# Edits to an antibody Fv against a Comamonadaceae glutathione peroxidase

The target was glutathione peroxidase from Comamonadaceae: MNDTTERPPLPDHLSIDPRSPHHVAAVFAHDIGIRFNDKERMDVEEYCISEGWIKVPAGKTVDRKGKPLLIKLKGKVEAFYA

The starting Fv, with heavy (HC) and light (LC) chains each numbered sequentially, was: VH: QVQLQESGAGLVKPSETLSLTCGVAGGDISDSDWSWIRQPPGKGLEWIGEIQDSGTTYYNPSLKSRVTISVDTSKSQFSLKLSSVTAADTAVYYCARIYTEYSDAAFFDYWGQGTLVTVSS VL: DIQMTQSPSILSASVGDRVTITCRASQSIFNHVAWYQQKPGKAPTLVIYDAWDLQSGVPSRFSGTESGTEFTLTISSLQPDDFATYYCQQTLKVPLTFGQGTKLEIK

This is the structural model for those sequences.
Amino acid sequence: MNDTTERPPLPDHLSIDPRSPHHVAAVFAHDIGIRFNDKERMDVEEYCISEGWIKVPAGKTVDRKGKPLLIKLKGKVEAFYA
Amino acid sequence: QVQLQESGAGLVKPSETLSLTCGVAGGDISDSDWSWIRQPPGKGLEWIGEIQDSGTTYYNPSLKSRVTISVDTSKSQFSLKLSSVTAADTAVYYCARIYTEYSDAAFFDYWGQGTLVTVSS
Amino acid sequence: DIQMTQSPSILSASVGDRVTITCRASQSIFNHVAWYQQKPGKAPTLVIYDAWDLQSGVPSRFSGTESGTEFTLTISSLQPDDFATYYCQQTLKVPLTFGQGTKLEIK
Repeated sequence: MNDTTERPPLPDHLSIDPRSPHHVAAVFAHDIGIRFNDKERMDVEEYCISEGWIKVPAGKTVDRKGKPLLIKLKGKVEAFYA
Repeated sequence: QVQLQESGAGLVKPSETLSLTCGVAGGDISDSDWSWIRQPPGKGLEWIGEIQDSGTTYYNPSLKSRVTISVDTSKSQFSLKLSSVTAADTAVYYCARIYTEYSDAAFFDYWGQGTLVTVSS
Repeated sequence: DIQMTQSPSILSASVGDRVTITCRASQSIFNHVAWYQQKPGKAPTLVIYDAWDLQSGVPSRFSGTESGTEFTLTISSLQPDDFATYYCQQTLKVPLTFGQGTKLEIK
């Protein structure tokens, strides 16, 4: 596994959901920060930098399965290691 | 790479049970939610119901007393039974995969080719 | 139940035109809309999900928008392959529901 000085590059598209095809387990060995429209957000569950969006929970709203509803927000996305 | 194929009788007599099977290839049937959708000739799409990876089912209220959807993981198949059919149940029936691996949205990314079921004496 | 009201029912257009199909939800569904294309005798195929995301293999001339409860599918420069019937679908709550369809036909 990479040490702290050789962390893998953060992907363009990343999801915290292990079932996602965009889940990259190696990057989650490190703390990851997300800035959306130049403000850090702590609630991001998925991002895509090139397409310019993040997915976040919509408060306490739930989906058809009773799970927290995710909504997509369009904007400038920056990912970094903390 | 998921492939879906409907099968079953294309002609069903009124008051009998319509029974269809969808074979699933190219994926693990237990990892997805699955749905049946129908389309009367020349008309729009109607969602019949779904079976989720948990085994939970949801049916269209307009049909729910007549609908049963089930899955057989050992055969990689899921099925539709629609009881007490009438001519109004004549339609093309599609099976479909709901893409929900990491998404809360219920959209259909893979469809079978459809099979026409005619309800007639 | 969430109703999806699609307009127009029939849209006549020429190759090269910019066309827009509209779908309105009866209540808030956030970005939970999908769009499907269906050609005669064929199953529907997914074009757009989550209101704006193109399905793999879909040409970039297709796009989607959301404004409140109003959703659009736009084809920026219509091609012969695009003449088909289009359906919107709300993807948020069961029972899942479709718009009535828009037949896009050659003028």

All structures and binding effects described here were predicted by a model, and none was measured.

1. The predicted outcome of LC D53→S was a gain in binding. In CDR-L2, the aspartate had formed a salt bridge with target K72 but sat near the like charge of target E51. Serine hydrogen-bonded to K72 instead, while LC D50 gained packing against that lysine, LC W52 against target W53, and HC E101 against target P21. Relief of repulsion probably outweighed the lost salt bridge. This mutant became the working design.

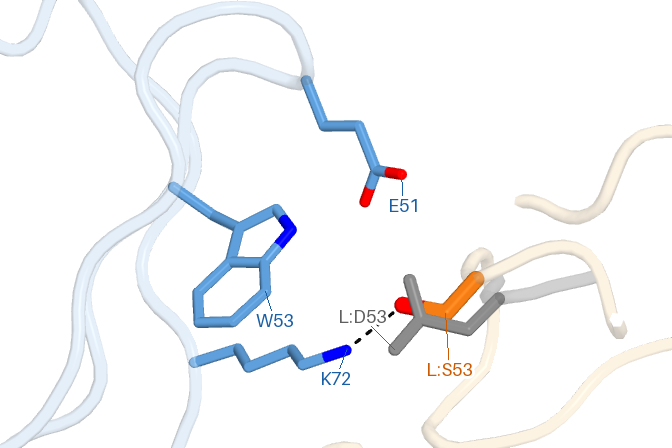
LC D53→S, with the old side chain in gray, the new one in orange, and target E51, W53 and K72 in blue. Only one of the repeated predictions is pictured each time, with dashes for its possible hydrogen bonds; the text counts only contacts that most of the models share.

2. Incorporating LC H32→F boosted predicted affinity, and the edit was kept. Both rings lay against target L69 from CDR-L1, but the less polar phenylalanine was plausibly a better partner for leucine. Elsewhere, HC D104 gained a backbone hydrogen bond and a salt bridge with target R64.

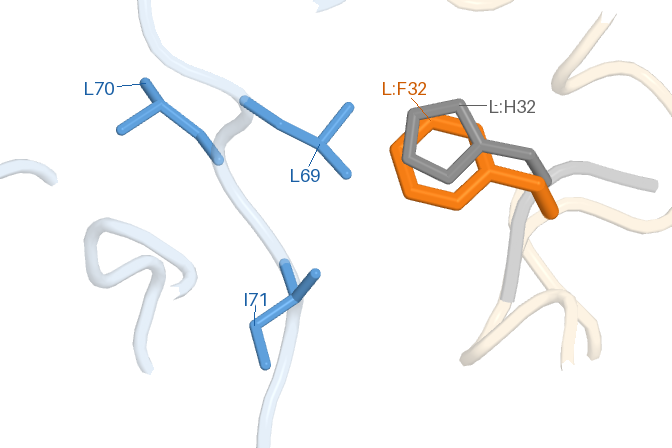
LC H32→F beside target L69, L70 and I71.

3. With HC Y58→R, LC F30→Y and LC V94→I in place, modelled binding was about the same as for the working design, which stayed unchanged. In CDR-H2, arginine gave up the tyrosine's hydrogen bond to the backbone of target R64, and HC D104 lost its salt bridge there. The larger isoleucine in CDR-L3 gained packing against R64, while LC Y30 covered target L69 and I71 as phenylalanine had. These effects may have cancelled, or each may have been small.

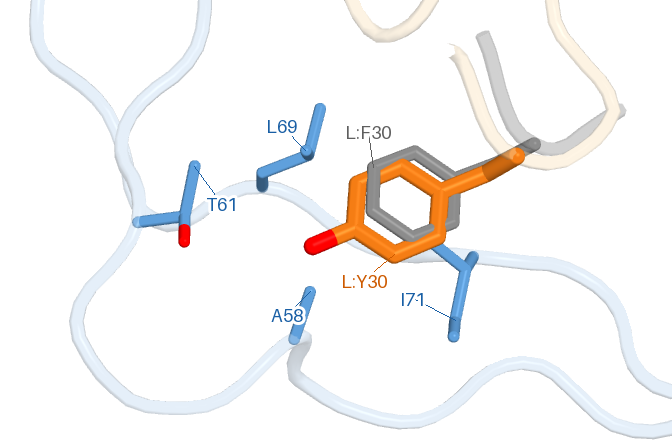
LC F30→Y with target A58, T61, L69 and I71.

4. The model said HC Y99→G left the strength of the interface intact. Neither residue at this CDR-H3 position held a lasting contact with the target, which may explain why the ring was dispensable. The salt bridge from HC D104 to target R64 again disappeared without evident cost. The edit was not kept.

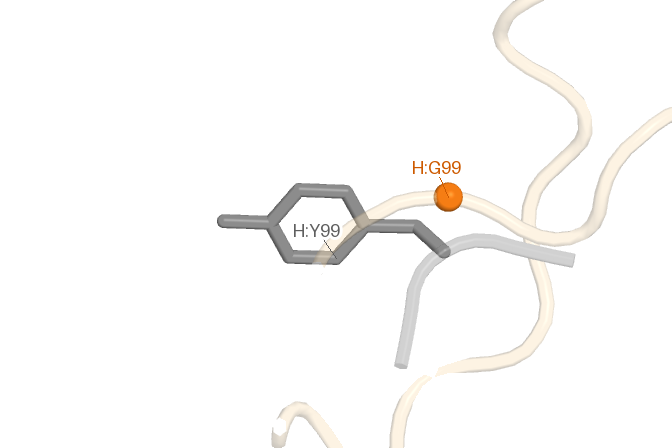
HC Y99→G, with no target residue near enough to draw.

5. The outcome of LC N31→I, LC F32→Y and LC D50→S was a large loss of predicted binding, and the mutant was dropped. LC N31 had hydrogen-bonded to the backbone of target K72, LC D50 had paired with its charge, and LC F32 had rested on target L69. The mutant could not be placed reliably on the target, so its contacts were unknown. Removing polar partners of K72 was a plausible cause, but no edit was isolated.

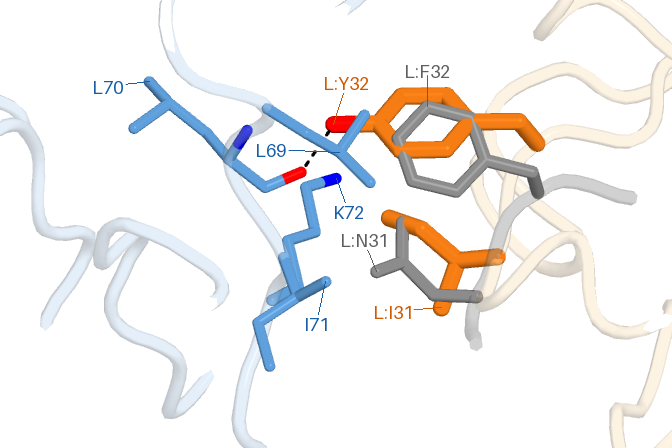
LC F32→Y and LC N31→I with target L69, L70, I71 and K72.

6. Incorporating LC A51→S did not appreciably alter computed affinity, so the working design stood. Neither side chain at this CDR-L2 position engaged the target steadily. The changes were indirect: LC F30 reached target A58 and LC F32 reached target I71, while HC D104 lost its salt bridge to target R64.

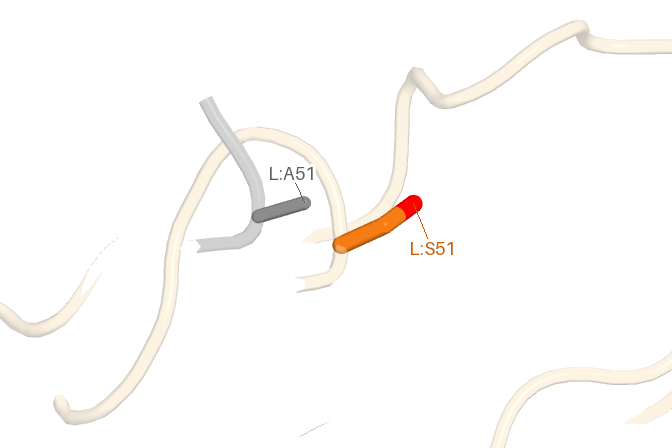
LC A51→S, with no target residue within drawing range.

7. With HC D53→E, HC A106→K and LC Y49→N in place, predicted binding was far weaker than for the working design, and the edits were discarded. HC D53 had formed a salt bridge with target K65, HC A106 had packed against target R64, and framework residue LC Y49 had grazed target K72. No dependable bound structure emerged. A long, positive lysine beside R64 could have caused crowding and repulsion, though the other edits may have contributed.

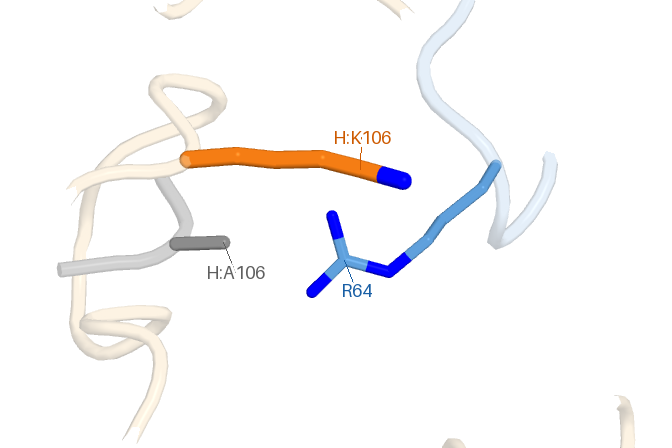
HC A106→K beside target R64.

8. According to the model, LC Y49→E with LC W52→Y greatly weakened the interface, and neither was kept. The CDR-L2 tryptophan had spanned target W53, K72 and K74, whereas tyrosine reached only K74. The new glutamate found no steady partner. HC Y58 and HC D104 also lost their polar contacts with target R64, although D104 gained a hydrogen bond to the backbone of target L70. The smaller ring was a likely contributor, but it was not tested alone.

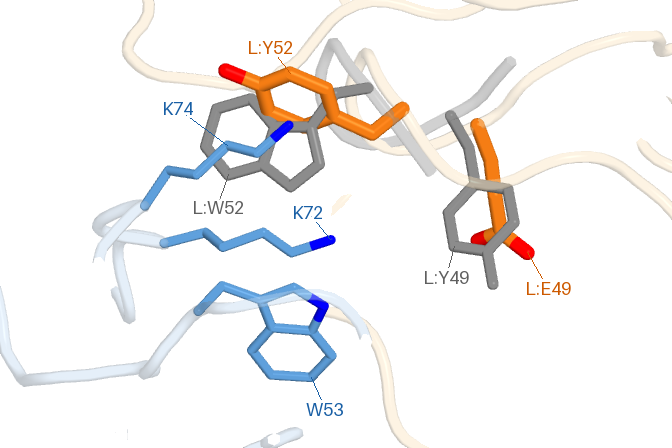
LC W52→Y and LC Y49→E with target W53, K72 and K74.

9. The computed outcome of HC D104→H was no real change in binding. This CDR-H3 aspartate had formed salt bridges with target R64 and K65 while lying close to the negative target D63. Histidine gave up those bridges and packed against target D63 and L70, and LC F32 reached target I71. Lost attraction and relieved repulsion may have balanced. The working design retained aspartate.

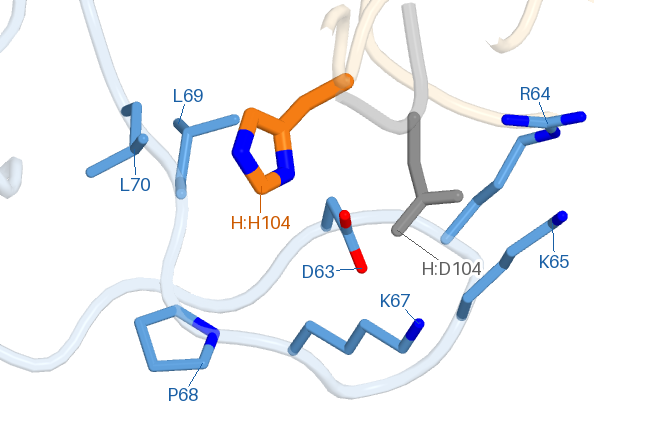
HC D104→H among target D63, R64, K65, L69 and L70.

10. Incorporating HC F107→E and LC V33→L raised predicted affinity, and both were carried forward. Neither position, in CDR-H3 and CDR-L1 respectively, made lasting contact with the target before or after. LC F32 gained target I71 and HC D104 lost its salt bridge to target R64, but both shifts had occurred in mutant 6 without benefit. The contacts therefore did not explain the gain.

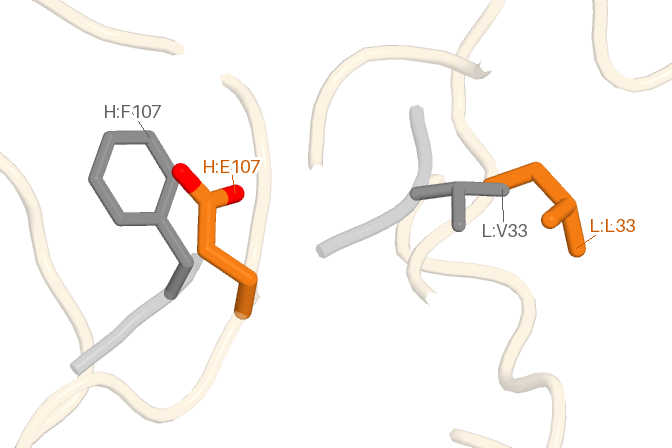
HC F107→E and LC V33→L, with no target residue close enough to show.

11. With HC D104→S and the reversions LC F32→H and LC S53→D in place, modelled binding was far weaker than for the working design. Serine kept the aspartate's packing on target D63 and its hydrogen bond to the backbone of target L70, without the charge conflict. However, histidine lacked the contact with target I71, and although LC D53 regained its salt bridge to target K72, LC N31 lost hold of that lysine. Undoing the earlier gains probably contributed, and the mutant was set aside.

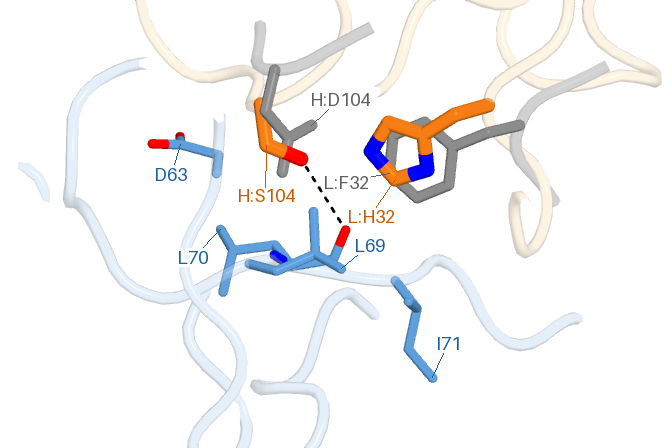
HC D104→S and LC F32→H with target D63, L69, L70 and I71.

12. The model said HC Y102→N, HC D104→L and LC D50→E together weakened the interface severely, so none was adopted. In CDR-H3, asparagine lost the tyrosine's packing on target P21, while leucine lay against target D63, L69 and L70 without the hydrogen bond to the L70 backbone. The longer glutamate bridged target K55 and K72 but no longer packed against K72, from which LC N31 also disengaged. Added charge pairing apparently could not make up for the lost fit.

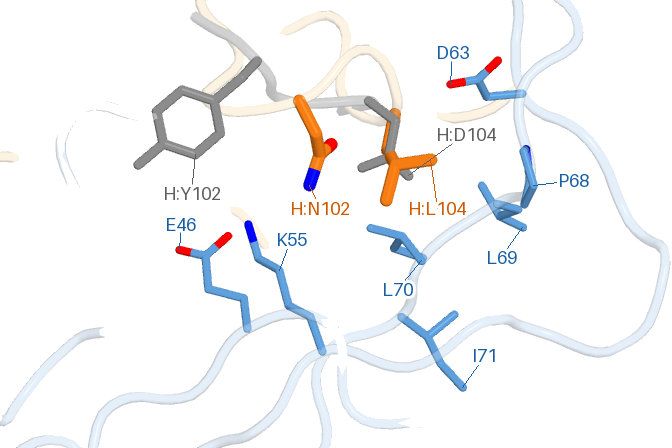
HC D104→L and HC Y102→N with target residues including K55, D63, L69 and L70.

13. The outcome of LC N31→E was essentially unchanged predicted binding, and asparagine stayed. Glutamate preserved both the packing and the backbone hydrogen bond at target K72, and it picked up target I71 as LC F32 let go of it. Maintaining the K72 contact seemed to matter more than the charge at this CDR-L1 position.

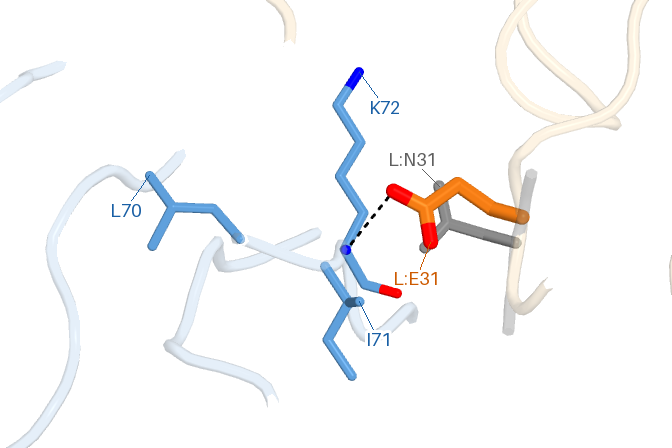
LC N31→E beside target L70, I71 and K72.

14. Incorporating HC Y102→W, LC F32→V and LC V94→W sharply reduced computed affinity, and the mutant was rejected. HC W102 extended from target P21 to S20 and H22, and LC W94 packed against target R64, which valine had only brushed. The smaller LC V32 kept target L69 but lost I71. LC N31 came away from target K72, although LC S53 gained a hydrogen bond to it, and HC Y58 lost its bond to the R64 backbone. The changes in bulk may have unsettled neighboring contacts.

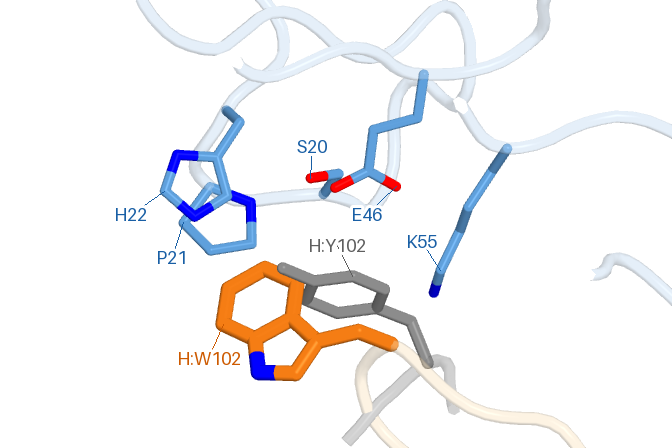
HC Y102→W with target S20, P21, H22, E46 and K55.

15. With HC Y58→N, HC A105→G and LC A51→S in place, predicted binding was stronger than for the working design, and all were kept. None of the new residues contacted the target steadily, so the tyrosine's hydrogen bond to the target R64 backbone and HC A105's glancing contact with R64 were gone. HC D104, however, left target D63 and formed a salt bridge with target K55. The adjacent glycine may have let CDR-H3 settle into better charge pairing, but only LC A51→S had been tried alone, with little effect.

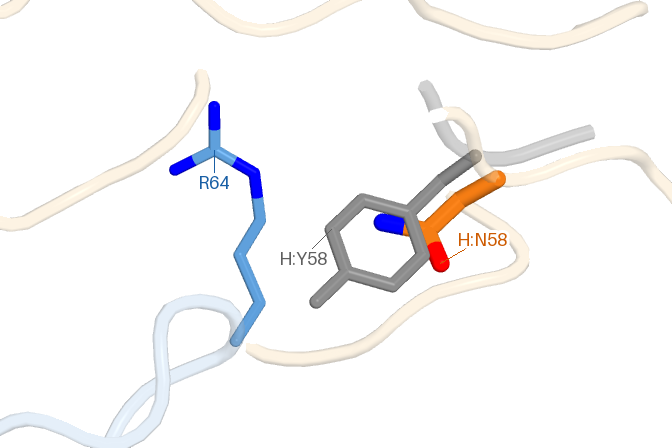
HC Y58→N near target R64.

Mutant 15 was the best design overall and was predicted to bind far better than the start. It carried HC Y58→N, A105→G and F107→E, with LC H32→F, V33→L, A51→S and D53→S.

Its sequence was: VH: QVQLQESGAGLVKPSETLSLTCGVAGGDISDSDWSWIRQPPGKGLEWIGEIQDSGTTNYNPSLKSRVTISVDTSKSQFSLKLSSVTAADTAVYYCARIYTEYSDGAEFDYWGQGTLVTVSS VL: DIQMTQSPSILSASVGDRVTITCRASQSIFNFLAWYQQKPGKAPTLVIYDSWSLQSGVPSRFSGTESGTEFTLTISSLQPDDFATYYCQQTLKVPLTFGQGTKLEIK

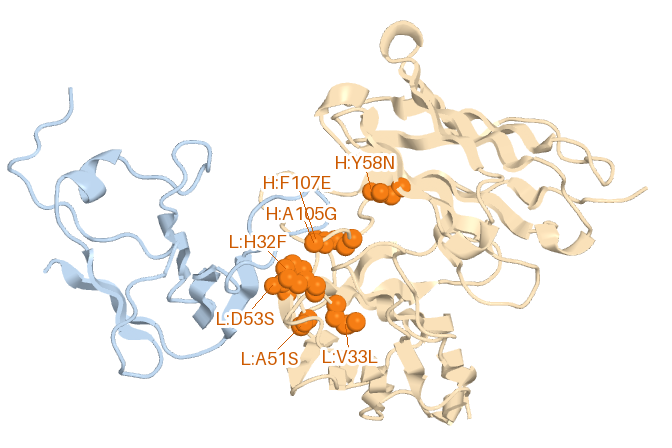
The final complex, with the target in pale blue, the binder in pale orange, and side chains that differ from the start as orange spheres.

The predictions favored a binder that met this target's basic residues with acids and its hydrophobic patch with nonpolar side chains. Acidic HC D33, E50 and D53 served target R64 and K65, supported by packing from HC Q52 and the small HC A106, while HC D104 paired with target K55. LC F30, F32 and L92 covered target L69, with F30 also reaching target I71. Target K72 was held by a hydrogen-bonding residue at LC 31, a short acid at LC 50 and the broad ring of LC W52, which also lay against target K74.

Single edits most clearly supported phenylalanine over histidine at LC 32, and neutral serine over aspartate at LC 53, near target E51. Combined edits argued more tentatively against a large positive residue at HC 106, a smaller ring at LC 52, and changes that pulled LC 31 away from target K72. Extra bulk or salt bridges were not favored when they came at the expense of that K72 contact.